Student: The target is a DUF4221 domain-containing protein from Cyclobacteriaceae.

Target sequence: MKQFFYAFIFLLLVACGPGNSTDEKAIDTDLNFTLDTLLIDPVDEFLYLNAGLRVAALDEKNQYLYNFNPNDYTLEKIDLDKGILAEKLPFEKEGPDGVGEMVFGMNLISSNSIAFMGYMNVRLFGLEGDKRSEFTFNDRAFGGDKLEQSENFQFLNNQMVDFHTMIGLIRDGRKKTYALGILKTDTQTLTKIPLPFKALENFRFKLSSPSRIQMSFPTVTISKHQKSYIISNDISNKILLYDNDSLFQIEYQSKLTADKKTGKYNQEFENEEAFKQTSLDMRREINFMAPLWDEEKQLFYRFSHKIIKIGKDVENYQDMESAVYLTVFDPDFNVLAESLVEGINTPPGYHFVKDGKIWMYINTQDEMGFVRLTVDVE

Starting minibinder: GIKDLTPTPRPNKDDPLEYVVLAEFPEPLKEAKTFEIVGAGLPVEIPKGTKRVRMRVKGNIIILDFFS

Folding the sequences together gives this model.
């Protein structure tokens, strides 16, 4: 019992515990990377590539990737084991079985059920295009916790995690605070969990002109992992775990990068060039991506990146090069390794773990492909 | 009412996943007013003379256009 208690406390201090200096040195030298590329055979179809898989979902075993094609309202079912388009699943745009015109995301609920995430609604479908239910939440009529007038679900973060549960990010625009929202759609019951994300407000930018306002904001990612929700953002290396009514904060020190953005920027602009330059300056700071779980190796991976070279035109991201870093964690989020990823010089696209590799979407010559990173921890 | 614009969604032909949301006032605004656009969580000043607002969403970027 005493050994387990000390080991439990040591979880957050693993980098500082027994063999601390040895563990820190091993982080920099014990990762080996191998890259390969898989191209998907489209079987004489034109796959929708322009959104970079922003509206896509994987099945539970990461065999099938479903990509929403908004031009013809189909799901492109990709067999990742065979590297081929298996079929295109038709859906209606309008009518009683309509997906609707606004699709911000989608989630696979089971092997044959999918949720389309709309502006202020969720629509559940079978993969044969049959609508099974619809939930709308524009009226804000919830039991449980109250959604205050200044609070809104951020529609880009809403997702269904099972048949009766929507999760999302709630922002209070007046208080400038954030919460995890858990909405039971069958009982219309809201649970709000405050998040310590007030610092994200320092990285919201607004460009205004007489006829246009343009706004940008930090990325927050919420994902389900087993019985927990993992919550992260691109501003800092902070990871939050929500499990069984408790919120845990994972803190660690990055070895090769800063732990967070520290820049102080003007946040309101009327000059487009100044806005673009500030956006680039912010992206030269470190940017963190969401952790990924490797079921086979029982590890978490986390990319981070920053711009290190800017080309001739500050508007053209294709002329930019980034340093890309990988942090490897055990199942308890103890840092095992941190390394620069050689051979990758742009932020990873849509990415996931399959077959002990990290797969990263690429569009190459108008074909769907994946660069696959094998991470060997020595 | 007019303080909480309800989106009228339609796809953007140049980028089908850049969603376009339109809202229209019964008459052009007689003076600039601050509104909170539902779902965007943003207090914004809508200029005098505006009759129609278009919201575009592109990743973590929101663009509001004001038309007379």
């Amino acid at each position: 019992m005493k050994q387990f208690f000390y080991a439990f406390i040591f979880l957050l201090l693993v980098a500082c515990g027994p063999g601390n200096s040895t563990d820190e040195k091993a982080i920099d030298t014990d990762l080996n990377f191998t890259l390969d590329t898989l191209l998907i055979d489209p079987v004489d179809e034109f796959l929708y590539l322009n959104a970079g898989l922003r509206v896509a979902a994987l099945d539970e075993k990461n065999q099938y990737l479903y990509n929403f094609n908004p031009n013809d309202y189909t799901l492109e079912k990709i067999d990742l084991d065979k590297g081929i388009l298996a079929e295109k699943l038709p859906f209606e745009k309008e009518g009683p079985d309509g997906v609707g015109e606004m699709v911000f995301g989608m989630n696979l609920i089971s092997s044959n059920s999918i949720a389309f995430m709309g502006y202020m609604n969720v629509r559940l479908f079978g993969l044969e295009g049959d609508k099974r239910s619809e939930f709308t939440f524009n009226d804000r009529a919830f039991g449980g916790d109250k959604l205050e007038q200044s609070e809104n679900f951020q529609f880009l973060n809403n997702q269904m995690v099972d048949f009766h549960t929507m999760i999302g990010l709630i922002r209070d625009g007046r208080k400038k605070t954030y919460a995890l929202g858990i909405l039971k759609t069958d009982t219309q019951t809201l649970t709000k969990i405050p998040l310590p994300f007030k610092a994200l407000e320092n990285f919201r930018f607004k460009l205004s002109s007489p006829s246009r306002i343009q706004m940008s904001f930090p990325t927050v990612t919420i994902s389900k992992h087993q019985k927990s929700y993992i919550i992260s953002n691109d501003i800092s290396n902070k990871i939050l775990l929500y499990d069984n009514d408790s919120l845990f904060q994972i803190e660690y020190q990055s070895k090769l990068t800063a732990d967070k953005k520290t820049g102080k920027y003007n946040q309101e602009f009327e000059n487009e060039e100044a806005f673009k330059q500030t956006s680039l300056d912010m992206r030269r700071e470190i940017n963190f991506m969401a952790p990924l779980w490797d079921e086979e190796k029982q590890l978490f991976y986390r990319f981070s990146h920053k711009i290190i070279k800017i080309g001739k035109d500050v508007e053209n991201y294709q002329d930019m090069e980034s340093a890309v870093y990988l942090t490897v964690f055990d199942p308890d989020f103890n840092v095992l390794a941190e390394s620069l990823v050689e051979g990758i010089n742009t932020p990873p696209g849509y990415h996931f773990v399959k077959d002990g590799k990290i797969w990263m979407y690429i569009n190459t010559q108008d074909e769907m492909g994946f660069v696959r990173l094998t991470v060997d921890v020595e | 009412g007019i303080k909480d614009l309800t989106p009228t969604p339609r796809p953007n032909k140049d980028d089908p996943l850049e969603y376009v949301v339109l809202a229209e006032f019964p008459e052009p605004l007689k003076e600039a007013k601050t509104f909170e656009i539902v779902g965007a969580g943003l207090p914004v000043e809508i200029p005098k003379g505006t009759k129609r607002v278009r919201m575009r969403v592109k990743g973590n970027i929101i663009i509001l256009d004001f038309f007379s």

All structures and binding outcomes discussed here are computed predictions, not measurements. What does D65P do to the binder in the first round?

Tutor: Predicted affinity stays about level, so the starting design remains the current lead. D65, on the binder's last strand, forms a salt bridge with target R212. Proline only grazes S211 and R212, but the pose shifts, ending a like-charge approach between binder R56 and R212, which may offset the loss.

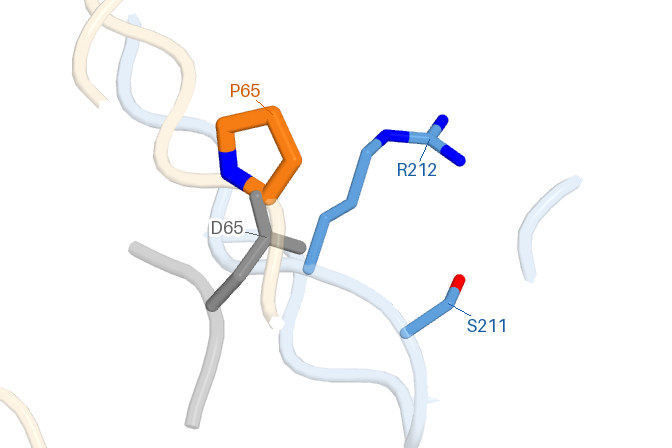
D65P beside target S211 and R212, with the old side chain gray, the new one orange and target residues blue. The close-ups each come from a single predicted structure, whose polar contacts are dashed; the text goes by what most predictions agree on, which may be fewer bonds.

Student: And I62W, on the same strand?

Tutor: It makes little difference to predicted affinity and is not kept. Both residues hydrogen-bond backbone to backbone with target M215 and rest against M215 and F217. Tryptophan also reaches F155, without evident benefit.

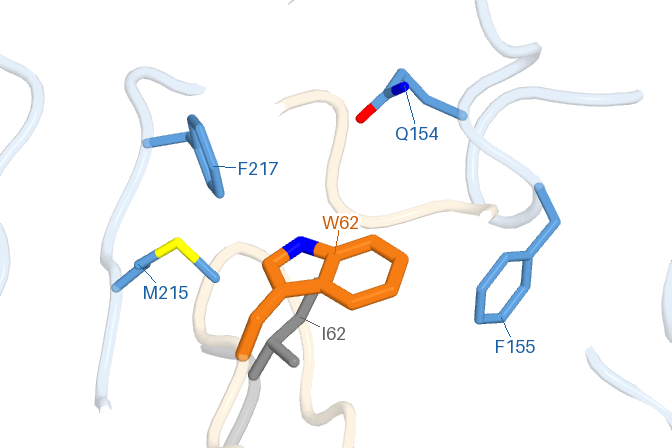
I62W with target F155, M215 and F217.

Student: What about L64F with F66G?

Tutor: That variant is a poorer predicted binder. In the current lead, L64 and F66 pair their backbones with target I213 and S211, and F66 lies against S211, R212 and I213. The variant cannot be placed reliably. Glycine may loosen the strand, but neither substitution is isolated.

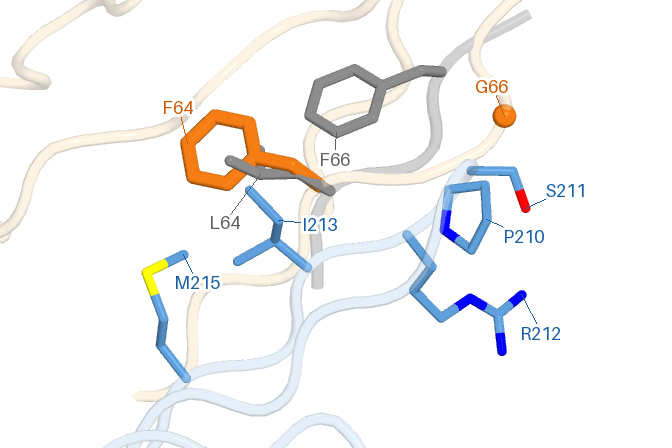
L64F and F66G overlaid on the earlier pose, near target S211, R212 and I213.

Student: How does N60I fare?

Tutor: Predicted affinity falls. N60, in the loop before that strand, bonds to the backbone of target F217 through both its backbone and its side chain. Isoleucine cannot make the side-chain hydrogen bond, a possible cost, though its pose is too uncertain to say.

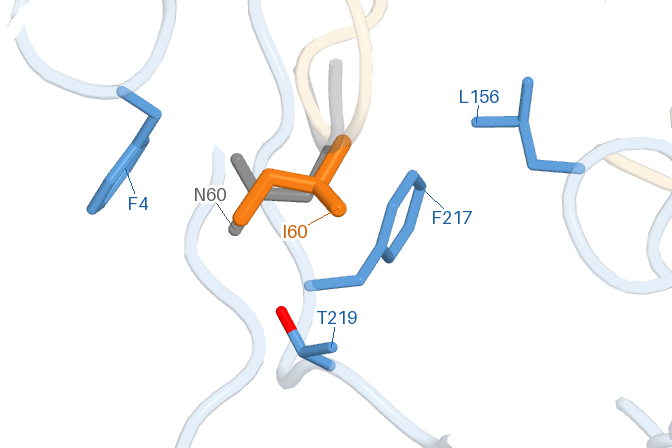
N60I near target L156, F217 and T219.

Student: Suppose N60I comes with F66Q?

Tutor: Predicted affinity decreases here too. The strand slips along the target: I60 takes over the backbone bond to M215 from binder I62, and Q66 has no stable contact. This suggests that one or both original residues help keep the strands aligned.

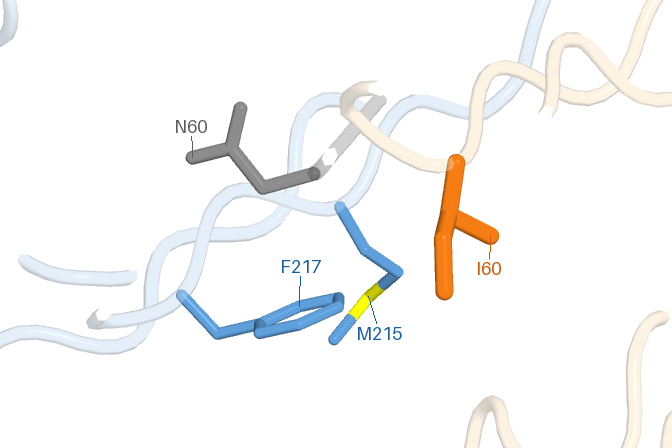
N60I near target M215 and F217, with the old binder overlaid on the new pose.

Student: What happens with L64K?

Tutor: It gives a poorer predicted binder, with no dependable pose. L64 pairs with the backbone of target I213, and a charged lysine may be uncomfortable beside that hydrophobic residue.

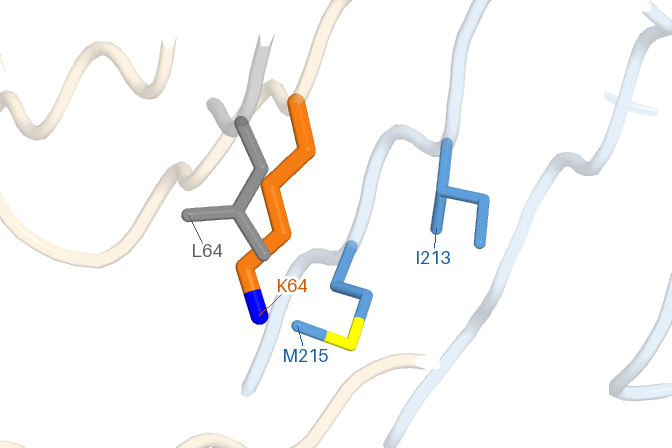
L64K beside target I213 and M215.

Student: And I63T together with F66R?

Tutor: Predicted affinity falls. Binder I63 normally lies against target R212 and Q214, and F66 also touches R212. Threonine offers less hydrophobic surface and arginine could repel R212, but the new pose is uncertain and the effects cannot be separated.

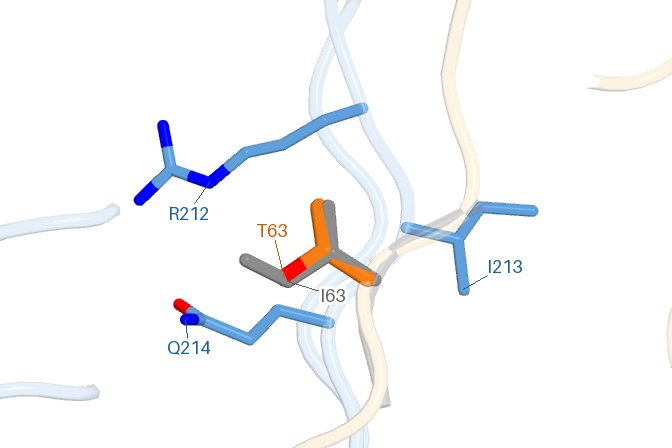
I63T with target R212, I213 and Q214.

Student: What does F66H do alone?

Tutor: The result is a poorer predicted binder, and its placement is unclear. Histidine keeps a ring but is smaller and more polar, so the target patch from S211 to I213 may prefer phenylalanine's hydrophobic face.

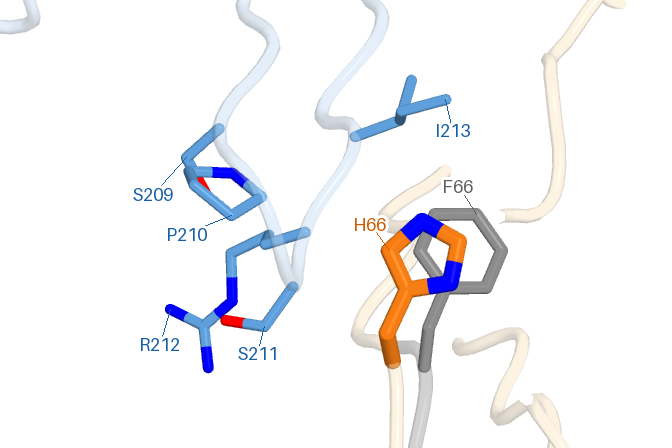
F66H overlaid on the earlier pose, beside target S211, R212 and I213.

Student: How about G39W, in a binder loop?

Tutor: Predicted affinity hardly moves. Glycine just brushes target N152, F153 and F155, whereas tryptophan settles against F155. The pose shifts, and binder V38 trades its backbone hydrogen bond to Y119 for one to N152. Gains and losses may cancel, and the current lead stands.

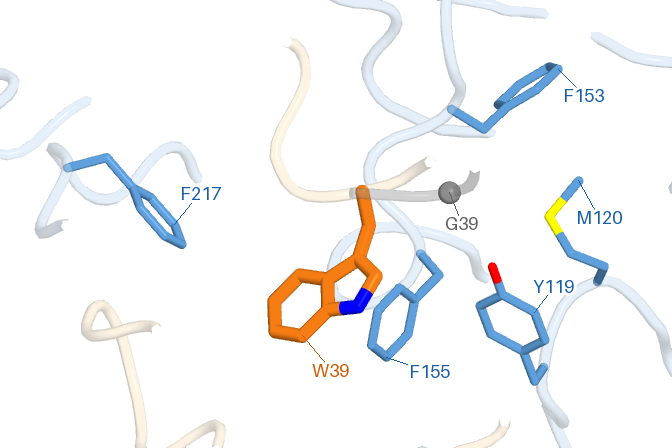
G39W near target Y119, F153 and F155.

Student: What comes of L42V plus N60Y?

Tutor: This round leaves predicted affinity about the same. On the binder's fourth strand, the shorter valine gives up most of leucine's contact with target M215. In a shifted pose, Y60 keeps the F217 backbone bond, touches L156, P218 and T219, and hydrogen-bonds to the V220 backbone. Neither substitution is retained.

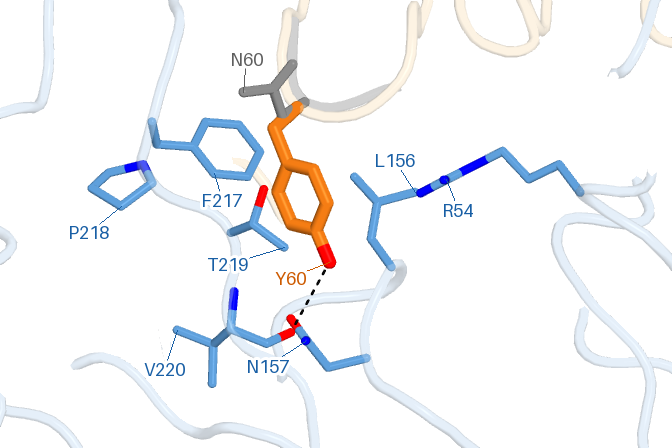
N60Y among target L156, F217, P218, T219 and V220.

Student: And G39L with P47Y?

Tutor: Predicted affinity decreases. Both loop positions start with only glancing contacts, G39 around target F155 and P47 at P210. Glycine and proline often set loop shape, but without a trustworthy pose the contacts do not explain the result.

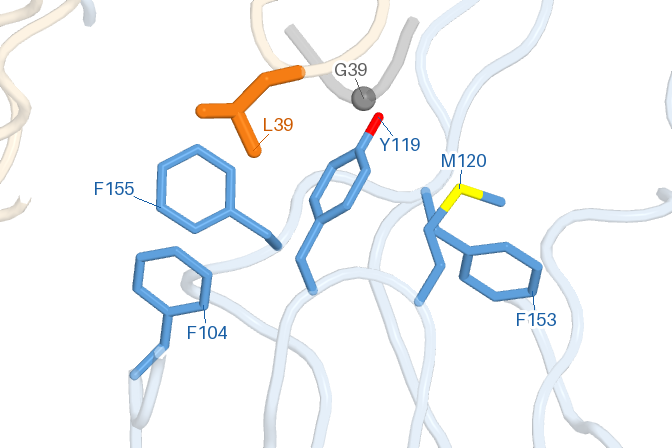
G39L near target Y119, F153 and F155.

Student: What about N60Y by itself?

Tutor: Predicted affinity is essentially unchanged, so it is not adopted. Tyrosine preserves the backbone pairing with target F217, lies against P218 and T219, and hydrogen-bonds to N157 and the V220 backbone. These may simply replace what asparagine provides. Comparing the two N60Y rounds suggests that L42V matters little.

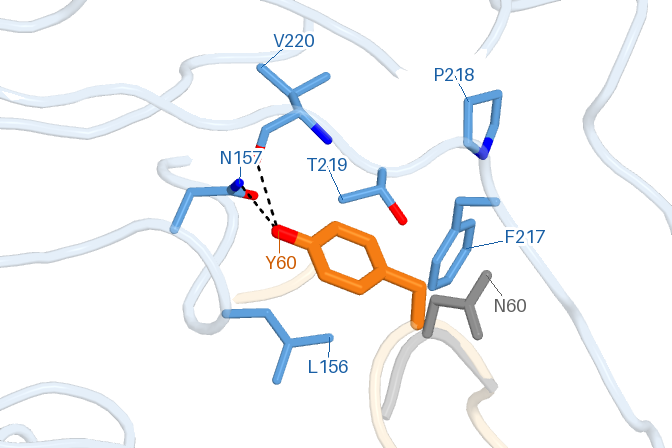
N60Y with target N157, F217, P218, T219 and V220.

Student: How do G59I and L64T do together?

Tutor: They make a far poorer predicted binder, with no reliable pose. G59 sits in a loop, lightly touching target L156 and F217. Isoleucine might strain that loop, while threonine reduces hydrophobic bulk opposite I213. Either or both could be responsible.

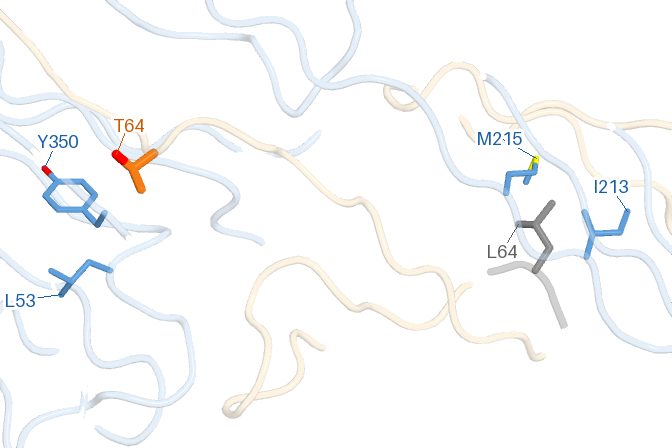
L64T overlaid on the earlier pose, near target I213 and M215.

Student: What does P43V do?

Tutor: Predicted affinity rises, and this variant becomes the current lead. Neither residue holds a steady target contact, so direct contacts do not explain it. Valine suits a strand better than proline and may steady the binder's fourth strand. Elsewhere, binder M55 now meets target F155.

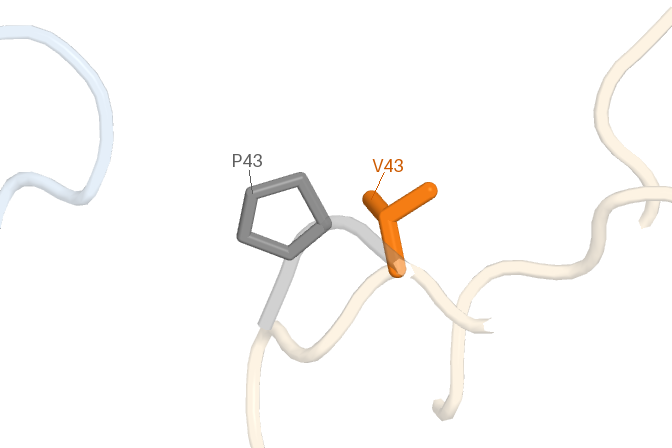
P43V, with no target residue close enough to be drawn.

Student: And adding E36N and N60H to that?

Tutor: Predicted affinity increases greatly, and both are kept. On the third strand, E36 scarcely reaches target N152, whereas N36 hydrogen-bonds to it and rests against S150. A short, neutral amide may fit this polar patch better. H60 keeps the backbone bond with F217 and touches S216.

The pose also shifts. Binder D4 gains a salt bridge with target R140, I2 a backbone hydrogen bond to Q149, and P9 contact with F104. Binder P16 and L17 leave target P70, and L17 also leaves V55. Neither substitution can be credited alone.

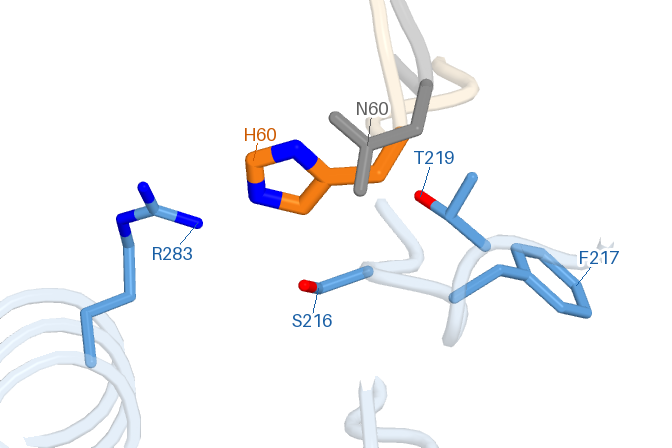
N60H near target S216, F217, T219 and R283.

Student: Which design comes out best overall?

Tutor: The one carrying E36N, P43V and N60H, a far better predicted binder than the start, with a confidently modelled interface.

Its sequence: GIKDLTPTPRPNKDDPLEYVVLAEFPEPLKEAKTFNIVGAGLVVEIPKGTKRVRMRVKGHIIILDFFS

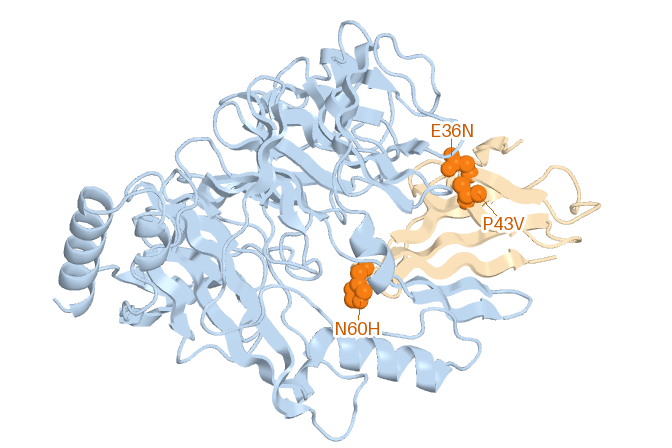
The final complex, with the target pale blue, the binder pale orange and the E36N, P43V and N60H side chains as orange spheres.

Student: So what does this target want from a binder?

Tutor: The predictions favor backbone pairing of binder positions 60, 62, 64 and 66 with target F217, M215, I213 and S211. They favor keeping the hydrophobic L64 and F66, since every variant altering either fares worse. Position 62 accepts isoleucine or tryptophan, and the D65 salt bridge appears dispensable. Position 60 accommodates asparagine, tyrosine or histidine, all able to hydrogen-bond.

Beside that strand, the best model has N36 and the backbone of binder residues 37, 39 and 41 bonding to target N152, while the strand-friendly V43 now touches S150 and G173. Binder P9 and Y19 add ring packing against target F104.

The predictions argue against isoleucine at 60, lysine at 64 and histidine at 66 and, less directly, against glycine or other polar residues at 66. Added aromatic bulk at 39, 60 or 62 brings no predicted gain in the single substitutions tried.